# Side-chain swaps in a minibinder against RimM

The target was ribosome maturation factor RimM.

Target sequence: MAAGKVACGRFLKPFGVSGEIKFEPYLPDDLEPSSLLSGIVRHAPAKGMAEKEIVIASARPLAGGVWALRPDGCDSPEDAAWFTNTELWVDRSLIPAMPEGQYLAHDIIGCRVTDTAGNTIGSVTGILATGANDVWEVQTLDGKEVLIPAVQAIVARVDVEARRITINVIEGLLD

Starting binder: SSPAEKMIRVILRRARKDPDVRELVRELRGARAEEVPAVFRRNAEKDNPFLAHMWLVFQNLLSPGFSEDVLRVLRR

The two are predicted to dock like this:
């Protein structure tokens, strides 16, 4: 359980022979992995594998916004293999605050959308990023696609940890 | 899909059942890029909540080149 933590990227595969793993940050322009000290590594839910608390021993850049990270105690390709296709979760305080009305795709895509009475409307399937407030694509339970600006008039709450979004349903929003 | 493509898809689906939305589409097809915001705003002043919502969506997606992209998508 990673209360107060946020996923900041994923480990791809072992790199080299000394325990490094290729790491792809979700926001390569806004988060520098060399500033990370520790975190929790989680496998995707479908794998059902345990999570592991790690300390980052080293981080160095590779091409294309990818990094070679080495967790402390990870000293061989065999050690590194455990990390394949896992996510690194870090304390939310280590991540630069997103501007109001903007959200990381990883945090928001897949969130369940409800109205203020708790009725399920659908789920977020995409983000149309702007320089101001993002616009979310939401697929409703009946299969329609609607566009929801992430503005205070419509969005009552975003709970990234719970994977839930509460909106004020206004006329014209859902048809 | 680009933001313009997604917005136009939502609009065209609604236009099948909403005459006011069909009029929005007709006006957009005849508009120059610099006129596009005014077309959306004008249609939002109708008593049609969907059009009011589309104006809000347009305002939040608006960036350099967005109006041109809207027209480009409609002309496919």
């Amino acid at each position: 359980m990673a209360a107060g933590k946020v996923a900041c990227g994923r480990f791809l595969k072992p790199f080299g022979v000394s325990g490094e793993i290729k790491f792809e940050p979700y926001l390569p322009d806004d988060l520098e992995p060399s500033s990370l000290l520790s975190g929790i590594v989680r496998h995707a839910p479908a794998k059902g594998m345990a999570e592991k608390e790690i300390v980052i021993a080293s981080a160095r850049p590779l091409a294309g916004g990818v990094w070679a990270l080495r967790p402390d105690g990870c000293d061989s390709p065999e050690d590194a293999a455990w990390f394949t296709n896992t996510e690194l979760w870090v304390d939310r305080s280590l991540i630069p605050a997103m501007p109001e009305g903007q959200y990381l795709a990883h945090d928001i895509i897949g969130c369940r959308v409800t109205d203020t009475a708790g009725n399920t409307i659908g789920s977020v399937t995409g983000i149309l990023a702007t320089g101001a407030n993002d616009v979310w694509e939401v697929q409703t339970l009946d299969g329609k696609e609607v566009l929801i600006p992430a503005v205070q008039a419509i969005v009552a709450r975003v709970d990234v940890e719970a994977r839930r979004i509460t909106i004020n349903v206004i006329e014209g929003l859902l048809d | 899909s680009s933001p313009a493509e997604k917005m136009i898809r939502v609009i065209l689906r609604r236009a099948r059942k909403d005459p006011d939305v069909r009029e929005l589409v007709r006006e957009l097809r005849g508009a120059r890029a610099e006129e596009v915001p005014a077309v959306f705003r004008r249609n939002a002043e109708k008593d049609n909540p969907f059009l009011a919502h589309m104006w809000l969506v347009f305002q939040n997606l608006l960036s350099p080149g967005f109006s041109e992209d809207v027209l480009r998508v409609l002309r496919r």

Nothing was tested at the bench: all structures and changes in binding are computed predictions.

## K6N and L56M

The first mutant, with K6N and L56M in the binder, was predicted to bind worse than the starting design. Lys6, in helix 1, had rested against the target's Leu128 and formed a salt bridge with its Glu137. Neutral Asn6 kept the Leu128 contact but offered Glu137 only a hydrogen bond. In helix 4, Met56 met the target's Pro149 and Ile154 just as leucine had, making the lost charge pair the likelier cause.

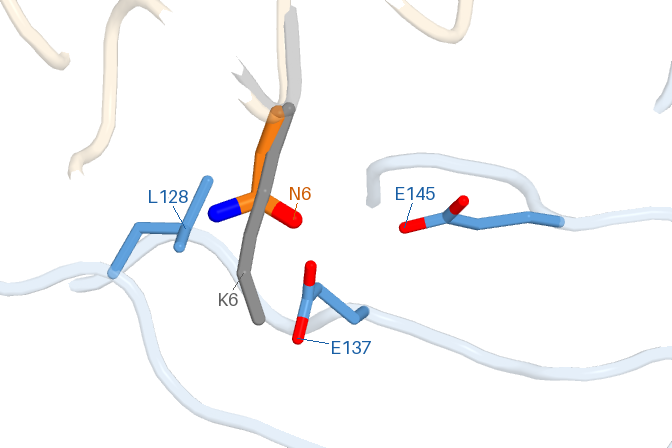
K6N near the target's Leu128, Glu137 and Glu145, with the old side chain gray, the new one orange and target residues blue. In every panel, a dashed line is a polar contact in that particular model; only those that persist from model to model count as bonds in the text.

## V57A and L61K

Predicted binding was far worse with V57A and L61K, and the mutant could not be placed reliably on the target. In helix 4, Val57 had covered the target's Leu147 and Pro149, and Leu61 its Leu128 and Val135. Shrinking one side chain and charging the other probably spoiled the fit to this hydrophobic strand surface.

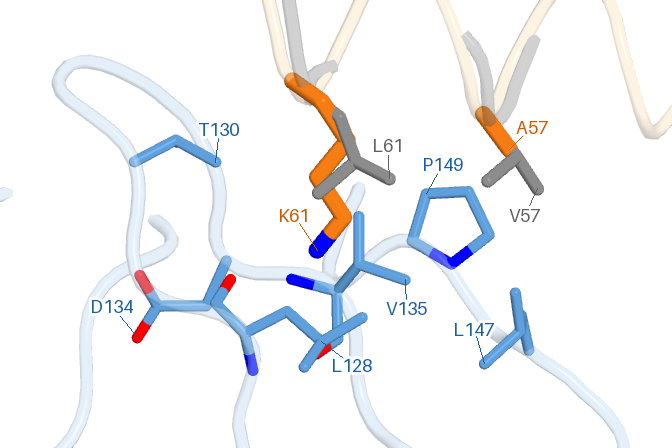
V57A and L61K laid onto the earlier pose, near the target's Leu128, Val135, Leu147 and Pro149.

## K6Q, K17R and L56D

The mutant carrying K6Q, K17R and L56D was predicted to bind far worse. Gln6 kept the target's Leu128 but lost Glu137, while Asp56 only grazed its Pro149 and Ile154. Arg17 brushed the target's Asp175, where lysine had had no stable partner. Losing a salt bridge and putting a carboxylate beside nonpolar residues may both have contributed.

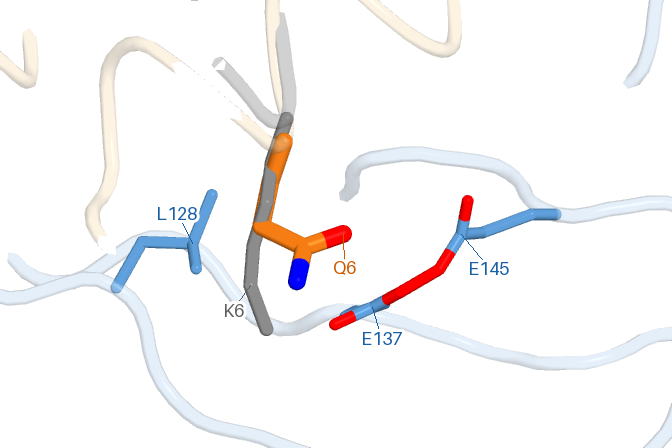
K6Q beside the target's Leu128, Glu137 and Glu145.

## R9V and H53I

With R9V and H53I, the binder was predicted to bind about as well as before. Val9, in helix 1, gave up arginine's salt bridges to the target's Glu137 and Glu145. In helix 4, Ile53 lost histidine's hydrogen bond to the target's Leu147 backbone and its Pro149 contact, lying instead against Ile170, Gly172 and Leu173. Either those polar contacts mattered little or new contacts offset them. The starting binder remained the best design so far.

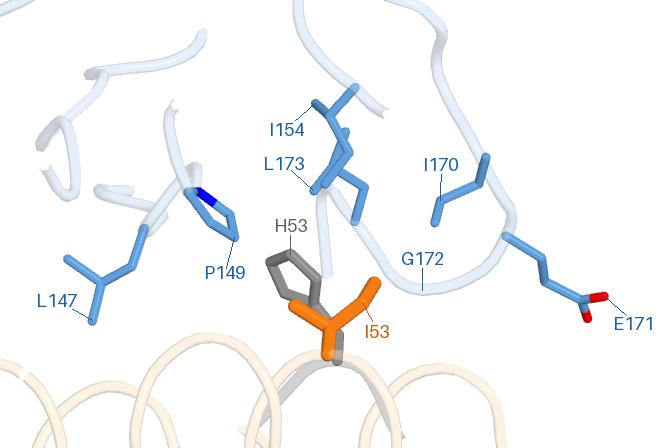
H53I among the target's Leu147, Pro149, Ile170, Gly172 and Leu173.

## M7W and K17Q

M7W and K17Q, both in helix 1, gave a mutant predicted to bind far worse. Trp7 pressed against the target's Leu147, which methionine had only skimmed, and neither side chain at 17 had a lasting partner. These contacts did not explain the drop.

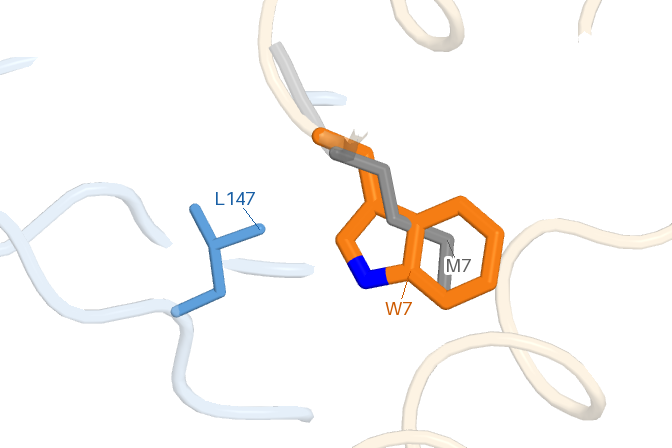
M7W by the target's Leu147, with the old binder laid onto the new pose.

## F50Y and L61A

Swapping in F50Y and L61A led to worse predicted binding. Tyr50, like phenylalanine, made only glancing contact with the target's Gly172. Ala61 formed a hydrogen bond from its backbone to the target's Thr130 but no longer reached Leu128 or Val135. Leaving that hydrophobic patch uncovered was the more plausible cost.

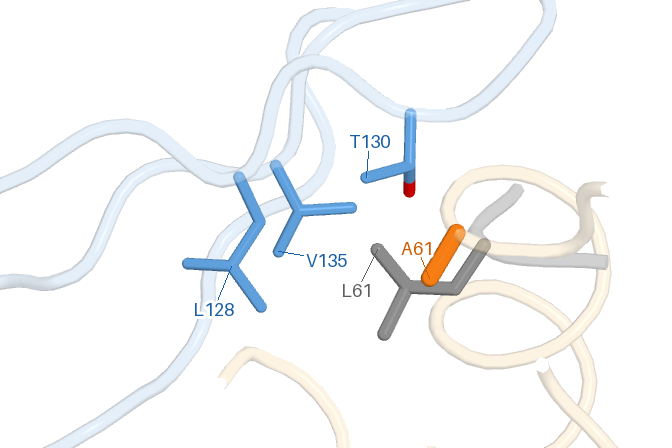
L61A facing the target's Leu128, Thr130 and Val135.

## R14P and N60R

The R14P and N60R mutant was predicted to bind worse. Pro14 lost arginine's contact with the target's Asp175, and proline can also distort a helix. Asn60, in helix 4, had hydrogen-bonded to the target's loop residues Thr130 and Asn133. Arg60 lay across the target's Asn133, Val135 and Val151 without those bonds, perhaps being too long for this loop.

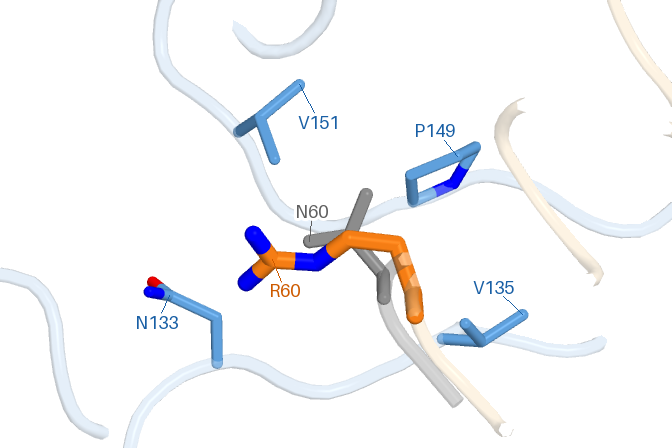
N60R with the target's Asn133, Val135, Pro149 and Val151.

## P3D and N60S

P3D with N60S was predicted to bind better and became the best design so far. Pro3 had hardly reached the target's Leu128, whereas Asp3 sat against Leu128 and Thr130 and hydrogen-bonded to Ala129 and Thr130. The backbone of Ser60 bonded directly to the backbone of the target's Ala132 and Asn133, suggesting that a smaller side chain let the helix approach the loop. Both swaps were carried forward.

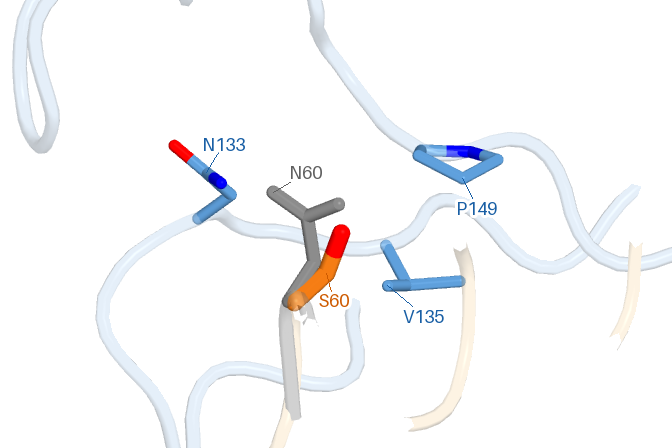
N60S near the target's Asn133, Val135 and Pro149, with the old binder laid onto the new pose.

## K6A and R14F

Against this new reference, K6A and R14F made predicted binding worse. Ala6 still touched the target's Leu128 but could not pair with Glu137. Phe14 leaned on the target's Leu173 and Asp175, without the hydrogen bond that arginine had lately gained to the Asp175 backbone. Both swaps removed positive charge near acidic residues, and either could have been responsible.

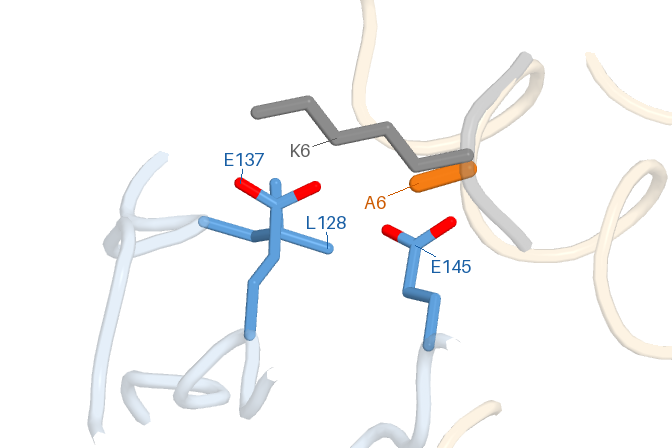
K6A opposite the target's Leu128, Glu137 and Glu145.

## K6V and R9T

A mutant with K6V and R9T was predicted to bind worse. Val6 touched the target's Leu128 and Glu137 without a salt bridge, and Thr9 lost arginine's bridges to Glu137 and Glu145. Since an earlier mutant had tolerated losing Arg9, Lys6 seemed the more important charge.

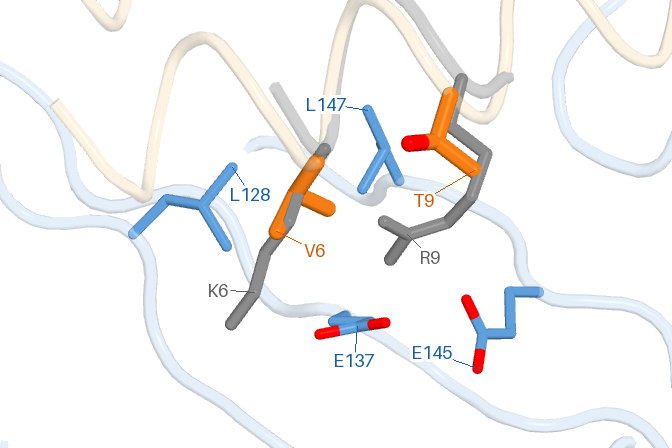
K6V and R9T near the target's Leu128, Glu137, Glu145 and Leu147.

## D3E, R13M and R14I

Together, D3E, R13M and R14I were predicted to bind far worse, and no trustworthy complex emerged. Asp3 had hydrogen-bonded to the target's Ala129 and Thr130, Arg13 had paired with its Glu145, and Arg14 had bonded to its Asp175 backbone. Nonpolar side chains could not replace the arginines' bonds, and the longer Glu3 may have fitted poorly, but the effects could not be separated.

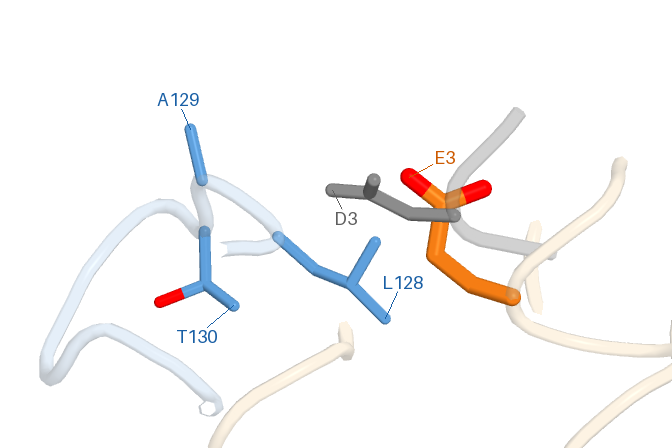
D3E beside the target's Leu128, Ala129 and Thr130.

## L56K and S63A

Binding was predicted to be worse after L56K and S63A. Leu56 had rested on the target's Pro149, whereas Lys56 only skirted Pro149 and Ile170. Ala63, in a binder loop, stayed against the target's Thr130 but lost serine's hydrogen bond to its backbone. Charges of both signs at 56 had now loosened contact, consistent with a nonpolar site.

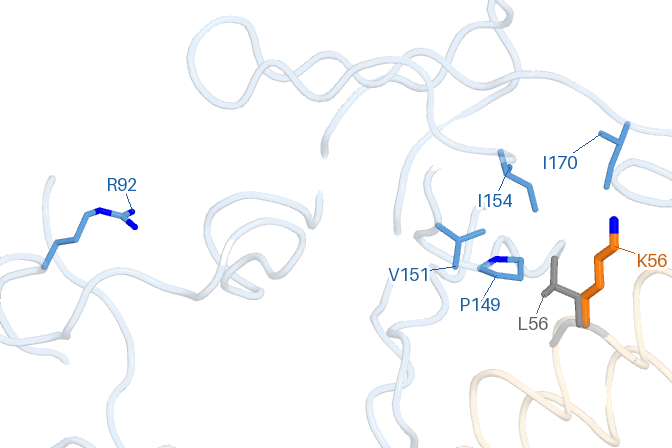
L56K near the target's Pro149, Ile154 and Ile170.

## D3P and R14E

The mutant with D3P and R14E was predicted to bind better, making it the best design so far. The restored Pro3 lay against the target's Leu128 and Thr130 without aspartate's hydrogen bonds. Glu14 left the target's Asp175 and just brushed Gly172. Binder residues His53 and Leu56 gained contacts with the target's Ile170 and Ile154, respectively, but others were lost, so the reason for the gain was unclear. Both swaps were kept, along with Ser60.

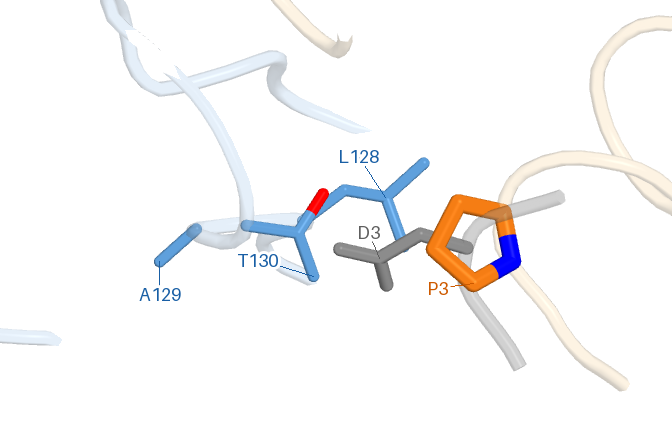
D3P next to the target's Leu128, Ala129 and Thr130.

## E14F and S60N

Introducing E14F and S60N produced a binder predicted to bind worse. Phe14 reached the target's Leu174 and Asp175, more contact than glutamate had made. Asn60 hydrogen-bonded to the target's Thr130 and Asn133 but lacked serine's backbone-to-backbone pairing with Ala132 and Asn133. That loss may have mattered, although phenylalanine at 14 had also appeared in an earlier setback.

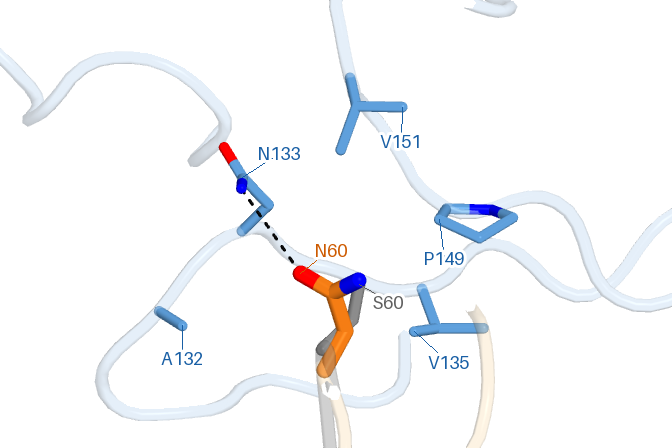
S60N by the target's Ala132, Asn133 and Pro149.

## E14K, P37I and H53N

The combination of E14K, P37I and H53N was predicted to bind better, and all three swaps passed into the best design so far. Lys14 formed a salt bridge with the target's Asp175, a plausible source of the gain. Asn53 kept only the target's Leu173, shedding histidine's Leu147 hydrogen bond and its Pro149 and Ile170 contacts. Position 37, in helix 3, stayed off the interface. The binder's Arg13 and Phe50 also engaged Asp175, and no single swap could be credited.

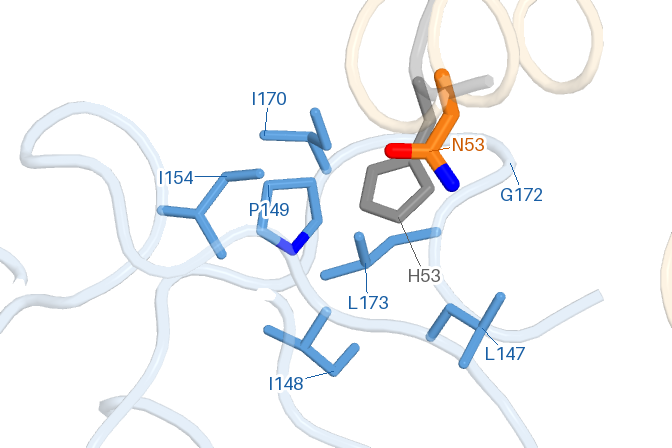
H53N among the target's Leu147, Pro149, Ile170 and Leu173.

## N53Y and S60N

With N53Y and S60N, the mutant was predicted to bind worse. Tyr53 restored a hydrogen bond to the target's Leu147 backbone and touched Gly172 and Leu173. Asn60 bonded to the target's Asn133 but again lacked the backbone pairing with that loop. The binder's Arg13 and Phe50 both lost their hold on Asp175, possibly because the bulkier side chains shifted the binder.

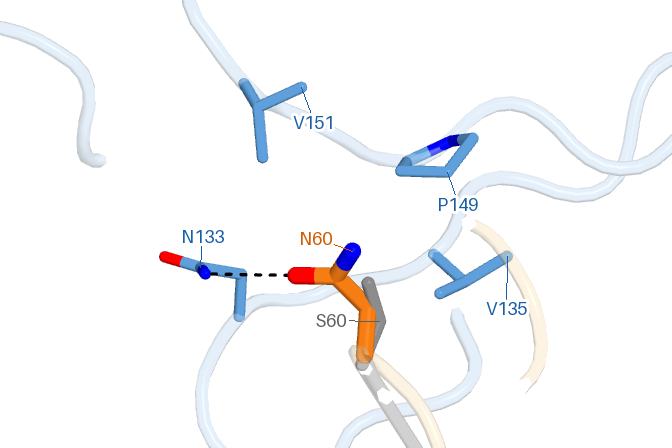
S60N alongside the target's Asn133, Val135, Pro149 and Val151.

## What the predictions favored

The overall best design differed from the start by R14K, P37I, H53N and N60S, and was predicted to bind far better, with a confidently modelled interface.

Final binder: SSPAEKMIRVILRKARKDPDVRELVRELRGARAEEVIAVFRRNAEKDNPFLANMWLVFQSLLSPGFSEDVLRVLRR

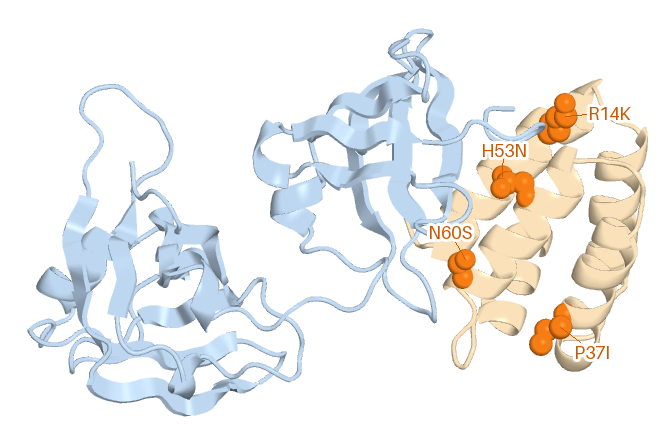
The final complex, with the target pale blue, the binder pale orange and side chains that differ from the start as orange spheres.

Every mutant combined swaps, so preferences at single positions remain inferences. The predictions favored a hydrophobic center of binder residues Val10, Leu56, Val57 and Leu61 over the target's Leu128, Val135, Leu147 and Pro149. At binder position 60 they favored small serine, with backbone pairing to the target's Ala132 and Asn133.

Along helix 1, they favored Lys6 opposite the target's Glu137, with Arg9 and Arg13 near its Glu145, though Arg9 looked more dispensable. Position 14 did best as lysine, paired with the target's Asp175, but glutamate also featured in a gain, so a polar side chain may matter more than its charge. Position 53, beside the target's Leu173, accepted asparagine or isoleucine and did not need its hydrogen bond to Leu147.

The predictions argued against removing the charge at binder position 6, adding one at 56 or 61, shrinking 57 or 61, enlarging 60, or placing proline or a hydrophobic residue at 14.